# Designing a minibinder against ribosomal protein uL23, edit by edit

A phenylalanine stands out on this site, an aromatic ring in a stretch crowded with arginines. It belongs to uL23, a protein of the bacterial large ribosomal subunit, and the site continues across strands bearing methionines, an isoleucine and more basic residues.

Target sequence: MSKHPILIRPLVTEKLSQQMDEGRYAFIVAKDANKIEIRKAVEAMYPGVRVQKVRTMIMPGKRRRQFSRRGVAEGRTGSYKKAIVTLTPDSPRIDFFENV

The starting binder was a three-helix miniprotein of 90 residues: SRYRRRMAERLKEIYDEFYDSMPVGDPDEIEEALKKTIKELRREFGDEFGDKIDRIREAAERIDWEEDDNAKELKEILDIMESMIEEYLQ

Folding the sequences together gives this model.
């Protein structure tokens, strides 16, 4: 069995893009990853950054588009784990976004 | 009816406000958003959905915000709110 990657992909929404100027970034991460593993993975992937804080949550899947005249469909998307990573103020910015 | 559609739209606004807080919020922020959501649900829908709102509050009380795996409780809360919306849409 090979190791699972810790950082799966950045989570970029319009609201989260507004938080990047405050040093706050979001990722979809492996469900079994802990905060220490996530901090190390971020610092390894982005040389020069230091992580001040990691918060994690396992999120239910999206269901908003499921409100139809036939009702709500259960379990259309699987759960995922997100990490909210706050960098120290002296860290370089991480630049994911194409949306300005 | 027009009334039922308007009530479904209002419930969906409350649902969306809470749901949209989860991707951007840390656990403390999500806890506060959930408390606001329960208060709004009780105020605006308590007469019609009191039992379901009680179930939402009970699920919220089981959440340990110091732990990261609360997906079961959060899903239960969202499912109950979705069922309230569905009742107006039928």
């Amino acid at each position: 069995m090979s190791k699972h990657p810790i950082l799966i992909r950045p989570l970029v929404t319009e609201k989260l893009s507004q938080q990047m100027d405050e040093g706050r970034y979001a990722f979809i991460v492996a469900k079994d990853a802990n905060k220490i593993e996530i901090r190390k993975a971020v610092e390894a992937m982005y040389p020069g950054v230091r992580v001040q804080k990691v918060r994690t949550m396992i999120m239910p899947g999206k269901r908003r588009r499921q409100f139809s005249r036939r009702g709500v469909a259960e379990g259309r998307t699987g759960s995922y784990k997100k990490a909210i990573v706050t960098l120290t103020p002296d860290s370089p910015r991480i630049d994911f976004f194409e949306n300005v | 009816s027009r009334y039922r559609r308007r009530m479904a739209e209002r419930l969906k606004e409350i649902y969306d406000e809470f749901y949209d807080s989860m991707p951007v919020g840390d656990p403390d922020e999500i806890e506060e958003a959930l408390k606001k959501t329960i208060k709004e649900l009780r105020r605006e829908f308590g007469d019609e959905f009191g039992d379901k709102i009680d179930r939402i509050r009970e699920a919220a009380e089981r959440i340990d915000w110091e732990e990261d795996d609360n997906a079961k409780e959060l899903k239960e809360i969202l499912d109950i709110m979705e069922s309230m919306i569905e009742e107006y849409l039928q």

A script made each set of edits on the best design so far, the incumbent. All structures and outcomes here came from computational prediction, so real binding may differ.

## Design 1: P23E

The P23E complex was predicted to bind more tightly than the start, and it became the incumbent. In binder helix 1, proline and glutamate made the same backbone hydrogen bond to target K82, so the contacts did not explain the gain. An acid may simply suit this basic surface.

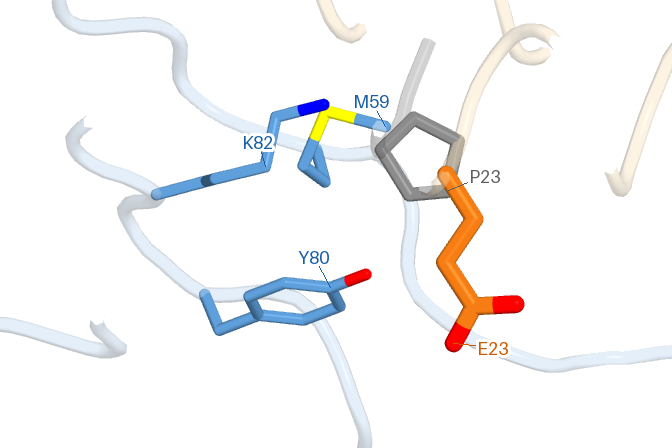
P23E near target M59, Y80 and K82, with the old side chain gray, the new one orange and target residues blue. Dashes in these pictures mark polar contacts in a single prediction; only those that persist from model to model count as bonds in the text.

## Design 2: P27L+D68V+E82M

The binding outlook for P27L+D68V+E82M was strongly negative, and the edits were dropped. The model could not place this binder reliably. Previously, binder P27 had rested against target R55 and M57, while loop residue D68 hydrogen-bonded to target T56 and formed a salt bridge with K81. Valine's side chain can do neither, a plausible but unisolated cause.

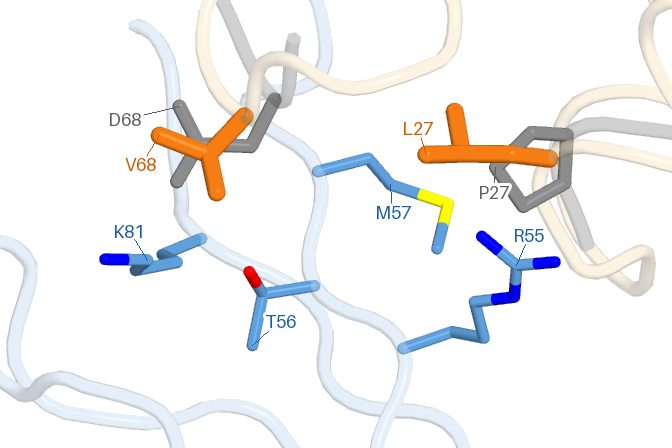
D68V and P27L with target R55, T56, M57 and K81.

## Design 3: D26E+A71G+L74A+E86W

D26E+A71G+L74A+E86W reduced predicted binding and was discarded. Binder E26 kept a salt bridge with target R24 and added one with K53, and W86 reached target R70 and G71. In helix 3, however, G71 of the binder only grazed target I58, and A74 offered target P60 less bulk than leucine had. Thinner hydrophobic packing may have outweighed the additions.

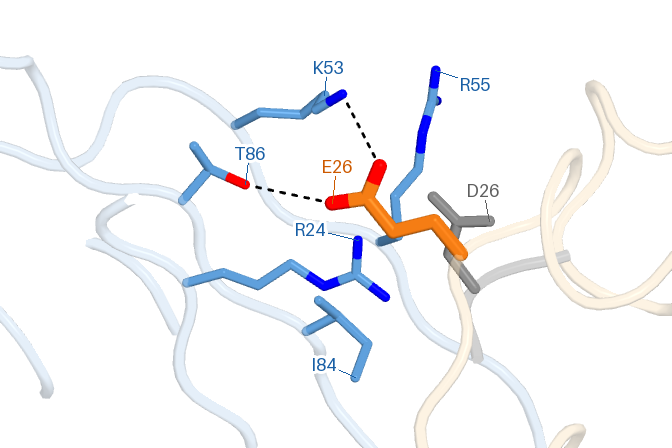
D26E with target R24, K53, R55, I84 and T86.

## Design 4: M7R+K12E+E23P+K52R

The M7R+K12E+E23P+K52R complex was expected to bind less tightly, so the incumbent stayed. Binder positions 7 and 52 remained off the interface, and E12 gained a salt bridge with target R65. Restoring P23 undid the earlier gain at that position and here lost the backbone bond to target K82, making it the likeliest suspect.

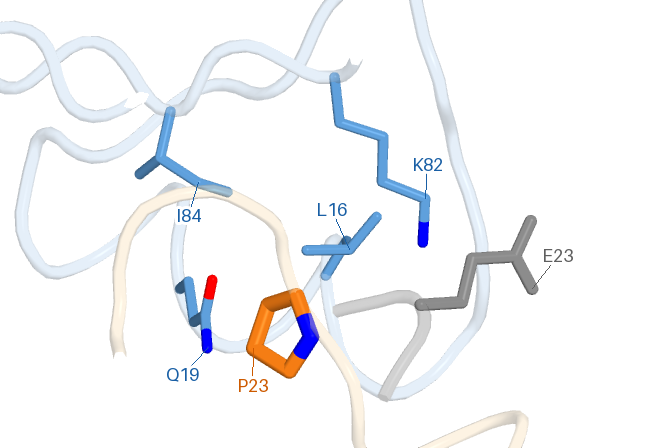
E23P with target L16, Q19, K82 and I84, the old binder overlaid on the new pose.

## Design 5: E29G

For E29G, the predicted outlook was negative, and glutamate was retained. Binder E29, in helix 2, had formed a salt bridge with target R24, whereas glycine made no lasting contact. Losing that charge pair probably mattered, though glycine can also loosen a helix.

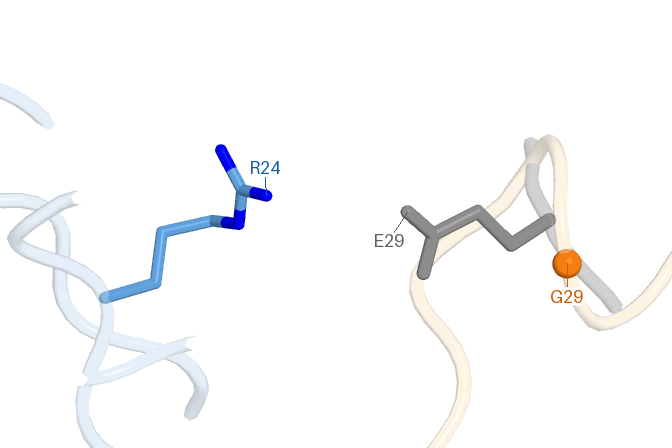
E29G beside target R24.

## Design 6: D20W+M22K+D68F

D20W+M22K+D68F sharply reduced predicted binding and was rejected. No trustworthy arrangement of the complex emerged. Binder D20 had been peripheral, but M22 had nestled against target M59 and P60, a greasy patch ill suited to lysine. F68 also removed the acid that had engaged target T56 and K81. Either loss could have been responsible.

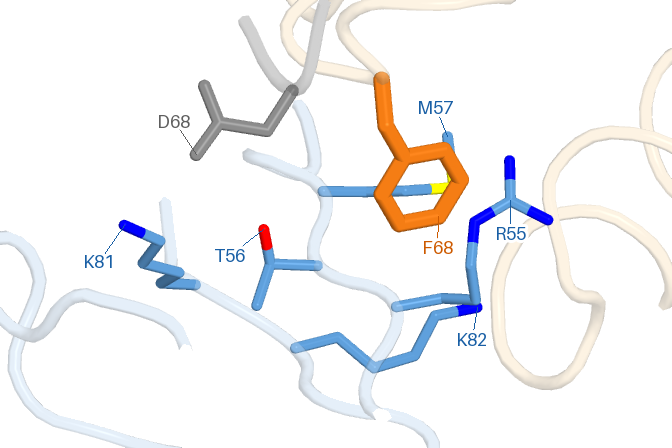
D68F overlaid on the earlier pose, with target R55, T56, M57, K81 and K82.

## Design 7: K12Y+N70L+E82N+E86D

The K12Y+N70L+E82N+E86D complex was modelled as tighter, and all four edits were carried forward. None of the outgoing residues had held the target firmly. Binder Y12 now lay against target R64, R65 and F67 and hydrogen-bonded to the R65 backbone, which suits a flat ring with a polar tip.

In helix 3, L70 met target M57, N82 hydrogen-bonded to target R65, and D86 paired with target R63 and R65. Binder R5 and A8 also settled against target F67. No edit could claim sole credit.

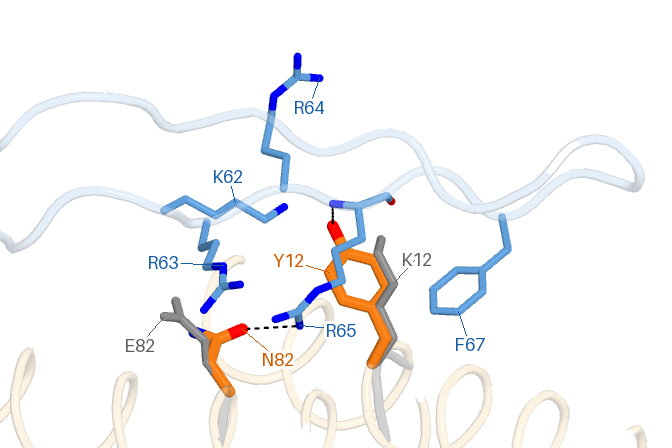
K12Y and E82N with target K62, R63, R64, R65 and F67, the old binder overlaid on the new pose.

## Design 8: R5E+P27T+L70Y+N82I

The predicted outlook for R5E+P27T+L70Y+N82I was neutral, leaving the incumbent in place. Binder E5 let go of target F67 and S68, and T27 only brushed target R55. Y70 kept the contact with target M57, while I82 traded a hydrogen bond to target R65 for packing against R76. Gains and losses may have cancelled.

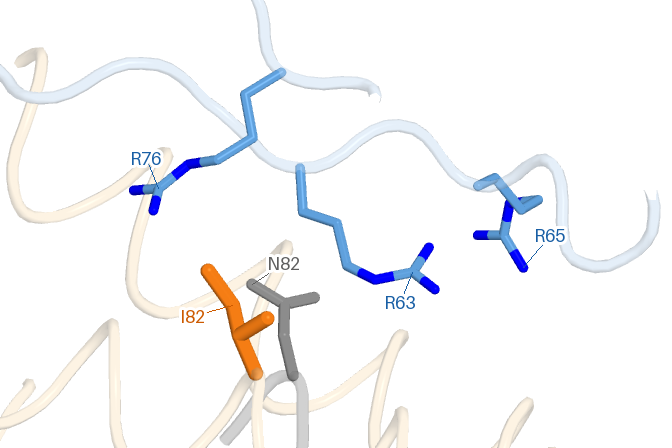
N82I with target R63, R65 and R76.

## Design 9: D20E

D20E did essentially nothing to predicted binding and was not kept. The binder's aspartate had skimmed target K62, and glutamate skimmed T13 and K15 instead. Neither formed a salt bridge, consistent with a position on the rim.

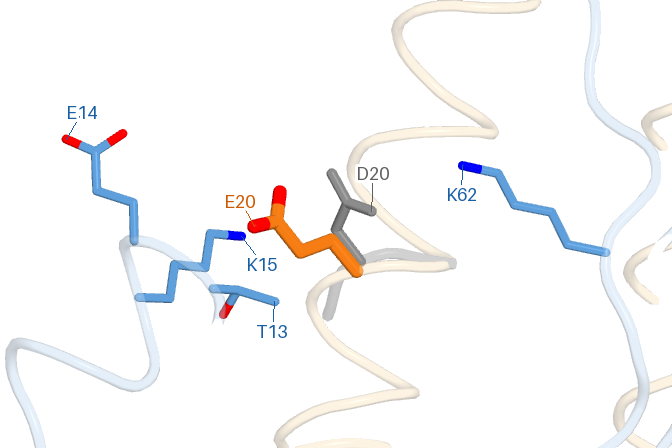
D20E near target T13, E14, K15 and K62.

## Design 10: Y15E+P27K+D86N

The Y15E+P27K+D86N complex was predicted to be weaker and was set aside. Binder Y15 had lain along target K62 and R63 and bonded to the R63 backbone, but glutamate did neither despite its complementary charge. K27 kept target M57 but lost R55, a fellow cation. N86 replaced salt bridges to target R63 and R65 with a hydrogen bond to R65. Any of these could have contributed.

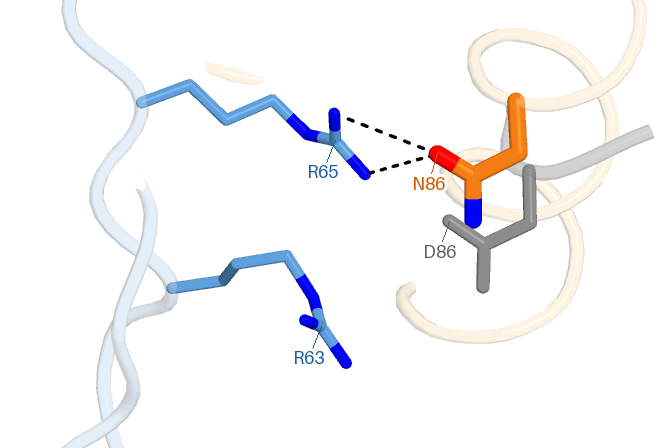
D86N with target R63 and R65.

## Design 11: R5E+D69Q+L89H

R5E+D69Q+L89H had a negative predicted outlook and went no further. Binder E5 again lost target F67 and S68, Q69 left target I58, and H89 gave up leucine's hydrophobic contact with target V72. R5E had already appeared in a neutral design, so the other edits may have mattered more.

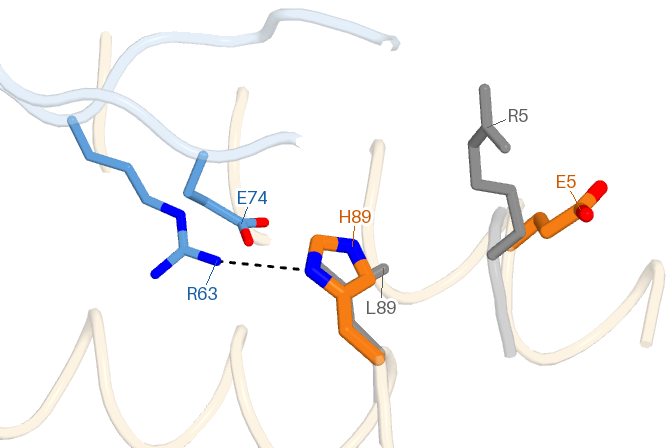
L89H and R5E with target R63 and E74, the old binder overlaid on the new pose.

## Design 12: D20W

D20W left predicted binding about the same, and the incumbent stood. Tryptophan reached target T13 and K15, while binder I30 slipped off target M57. This rim position evidently tolerated bulk, which pointed to M22K or D68F as the trouble in design 6.

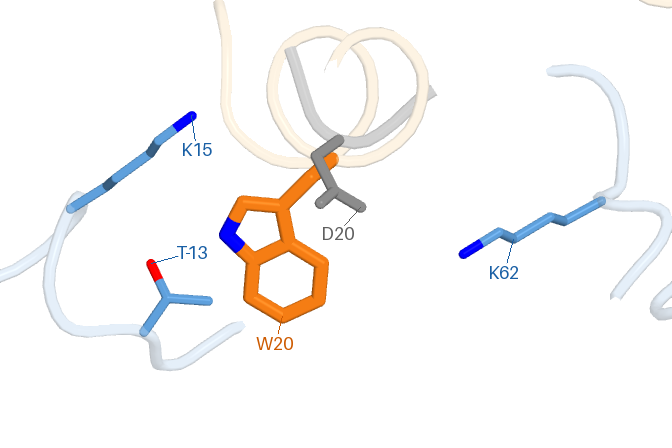
D20W with target T13, K15 and K62.

## Design 13: D26E+D69N+L78F

The D26E+D69N+L78F complex was computed to bind more tightly and became the incumbent. Binder D26 had by now drifted to the margin, and the longer glutamate reached target I84 and formed a salt bridge with R24. N69 stayed against target I58, and F78 presented target P60 with a ring, a good partner for proline. D26E had also featured in a weaker design, so its own share was uncertain.

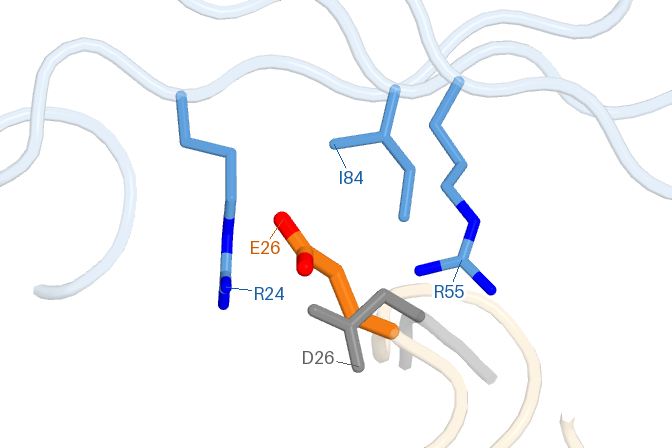
D26E with target R24, R55 and I84.

## Design 14: Y12K+E23L+N82E

The predicted outlook for Y12K+E23L+N82E was unfavorable, and the edits were dropped. Binder K12 made none of tyrosine's contacts, and R5 and A8 also left target F67. L23 kept the backbone bond to target K82 but lost glutamate's hydrogen bond to Y80. Binder E82 gained salt bridges with target R63 and R76, apparently too little compensation.

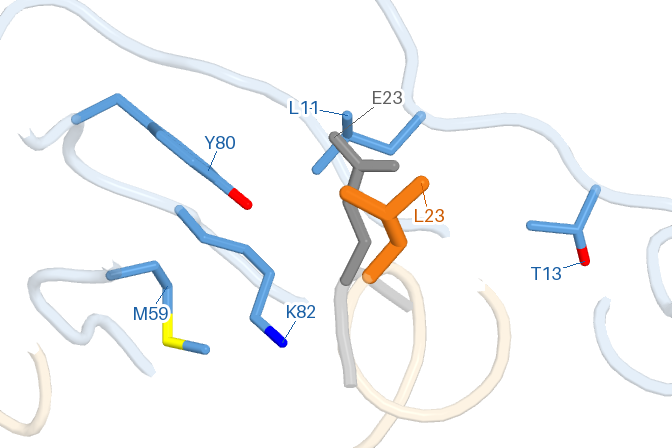
E23L with target L11, T13, M59, Y80 and K82.

## Design 15: Y12E+N69D+L70N

Y12E+N69D+L70N greatly reduced predicted binding and was discarded. Binder E12 formed a salt bridge with target R65 but lost R64 and the bond to the R65 backbone. D69 still touched target I58. Binder L70 had covered target M57 and M59 and made a backbone hydrogen bond with I58, all of which vanished with asparagine. Weakening two separate patches may explain the size of the drop.

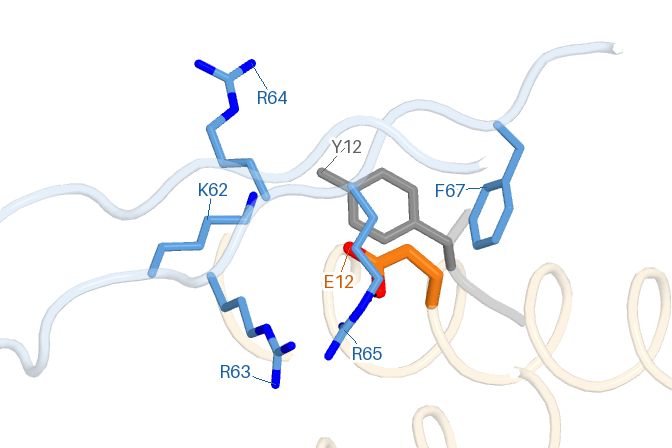
Y12E with target K62, R63, R64, R65 and F67.

## Design 16: D20Q+S21A+E23S

The D20Q+S21A+E23S complex was expected to bind as tightly as the incumbent, which remained. Binder Q20 stayed peripheral, and A21 lost a hydrogen bond to target K15. S23 released target L11 and Y80 but kept its backbone bond to K82, suggesting that position 23 did not strictly need an acid.

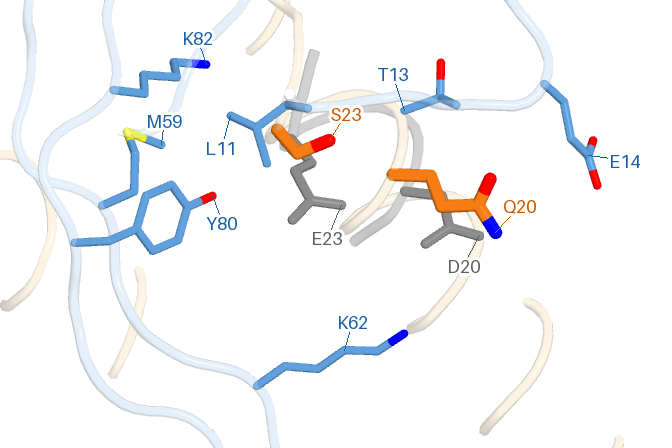
E23S and D20Q with target L11, T13, E14, M59, K62, Y80 and K82.

## Design 17: Y12E+E23P+L70N+N82E

For Y12E+E23P+L70N+N82E, the predicted outlook was very poor, and nothing was kept. Binder E12 only grazed target R63 through R65, and N70 again left the target methionines. P23 retained the backbone bond to target K82, and E82 paired with target R76. The large drop echoed design 15, implicating the shared Y12E and L70N without separating them.

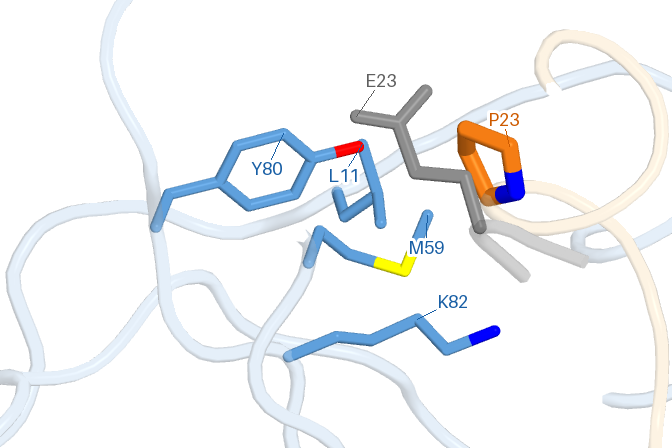
E23P with target L11, M59, Y80 and K82.

## Design 18: D20E+V24A+A59V+D68E

D20E+V24A+A59V+D68E improved predicted binding, and all four edits entered the incumbent. Binder D68 had retained only its backbone bond to target I58. Glutamate kept that and recovered the hydrogen bond to target T56 and the salt bridge with K81, perhaps through longer reach.

The smaller A24 sat against target K15 and L16 and added a backbone bond to R24. Binder E20 met target K15, and V59 stayed off the interface. Since D20E alone had been neutral, positions 24 and 68 were the likelier contributors.

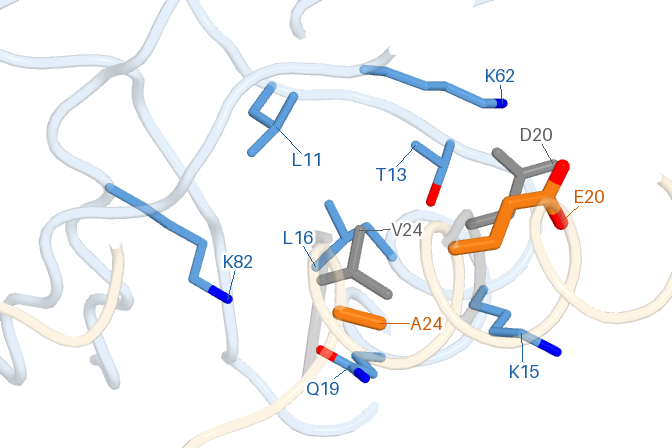
V24A and D20E with target L11, T13, K15, L16, Q19, K62 and K82.

## Design 19: Y15F+Y19M+I30V

The Y15F+Y19M+I30V complex was predicted to bind far less tightly and was rejected. Binder Y15 and Y19 had hydrogen-bonded to the target backbone at R63 and P60, respectively. F15 lost steady contact altogether, M19 kept only target K62, and V30 shifted from target M59 to M57. The missing tyrosine hydroxyls were a plausible cause, though neither was tested alone.

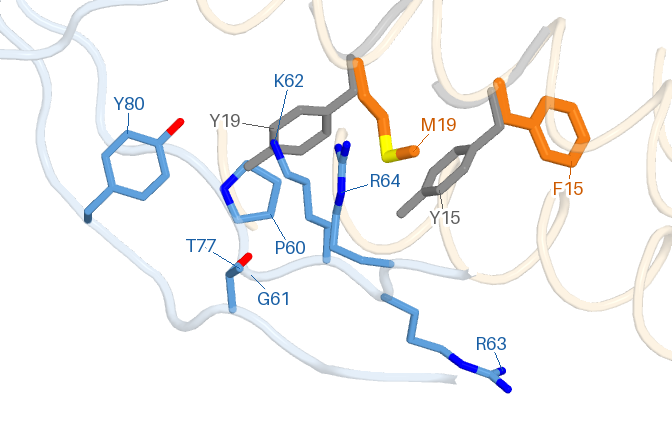
Y19M and Y15F with target P60, G61, K62, R63, R64, T77 and Y80.

## What the predictions favor for uL23

Design 18 was the best overall, with a confidently modelled interface and far better predicted binding than the start.

Final sequence: SRYRRRMAERLYEIYDEFYESMEAGEPDEIEEALKKTIKELRREFGDEFGDKIDRIREVAERIDWEEENLAKELKEIFDIMNSMIDEYLQ

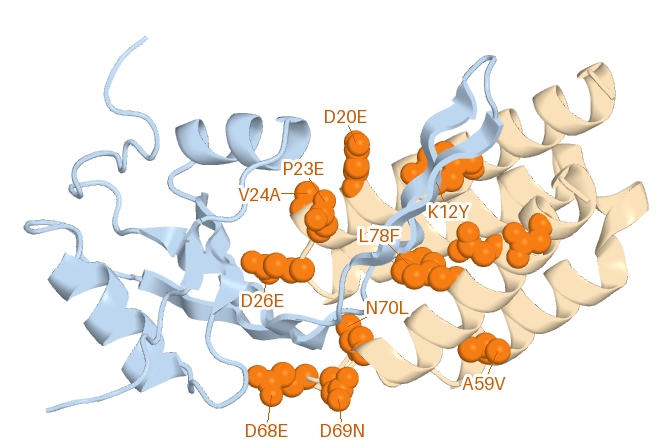
The final complex, with the target pale blue, the binder pale orange and side chains changed from the start shown as orange spheres.

The predictions favor tyrosines at binder positions 12, 15 and 19, where they pack along the target from G61 to F67 and hydrogen-bond to its backbone. They also favor hydrophobic cover for the target stretch from M57 to P60, supplied by binder M22, P27, I30, L70, A71, L74 and F78.

Acids appear most useful where they meet a specific partner: binder E29 with target R24, E26 with K53 and R55, E68 with T56 and K81, and D86 with R63 and R65. Binder position 20 is permissive, position 23 does better with glutamate than proline, and a small side chain fits at 24.

The predictions argue against trading the tyrosines for charges, putting lysine at 22 or asparagine at 70, trimming 71 and 74, and replacing the acids at 29 or 68 with nonpolar residues. Most of this evidence came from combined edits, so it supports the overall pattern more firmly than any single choice.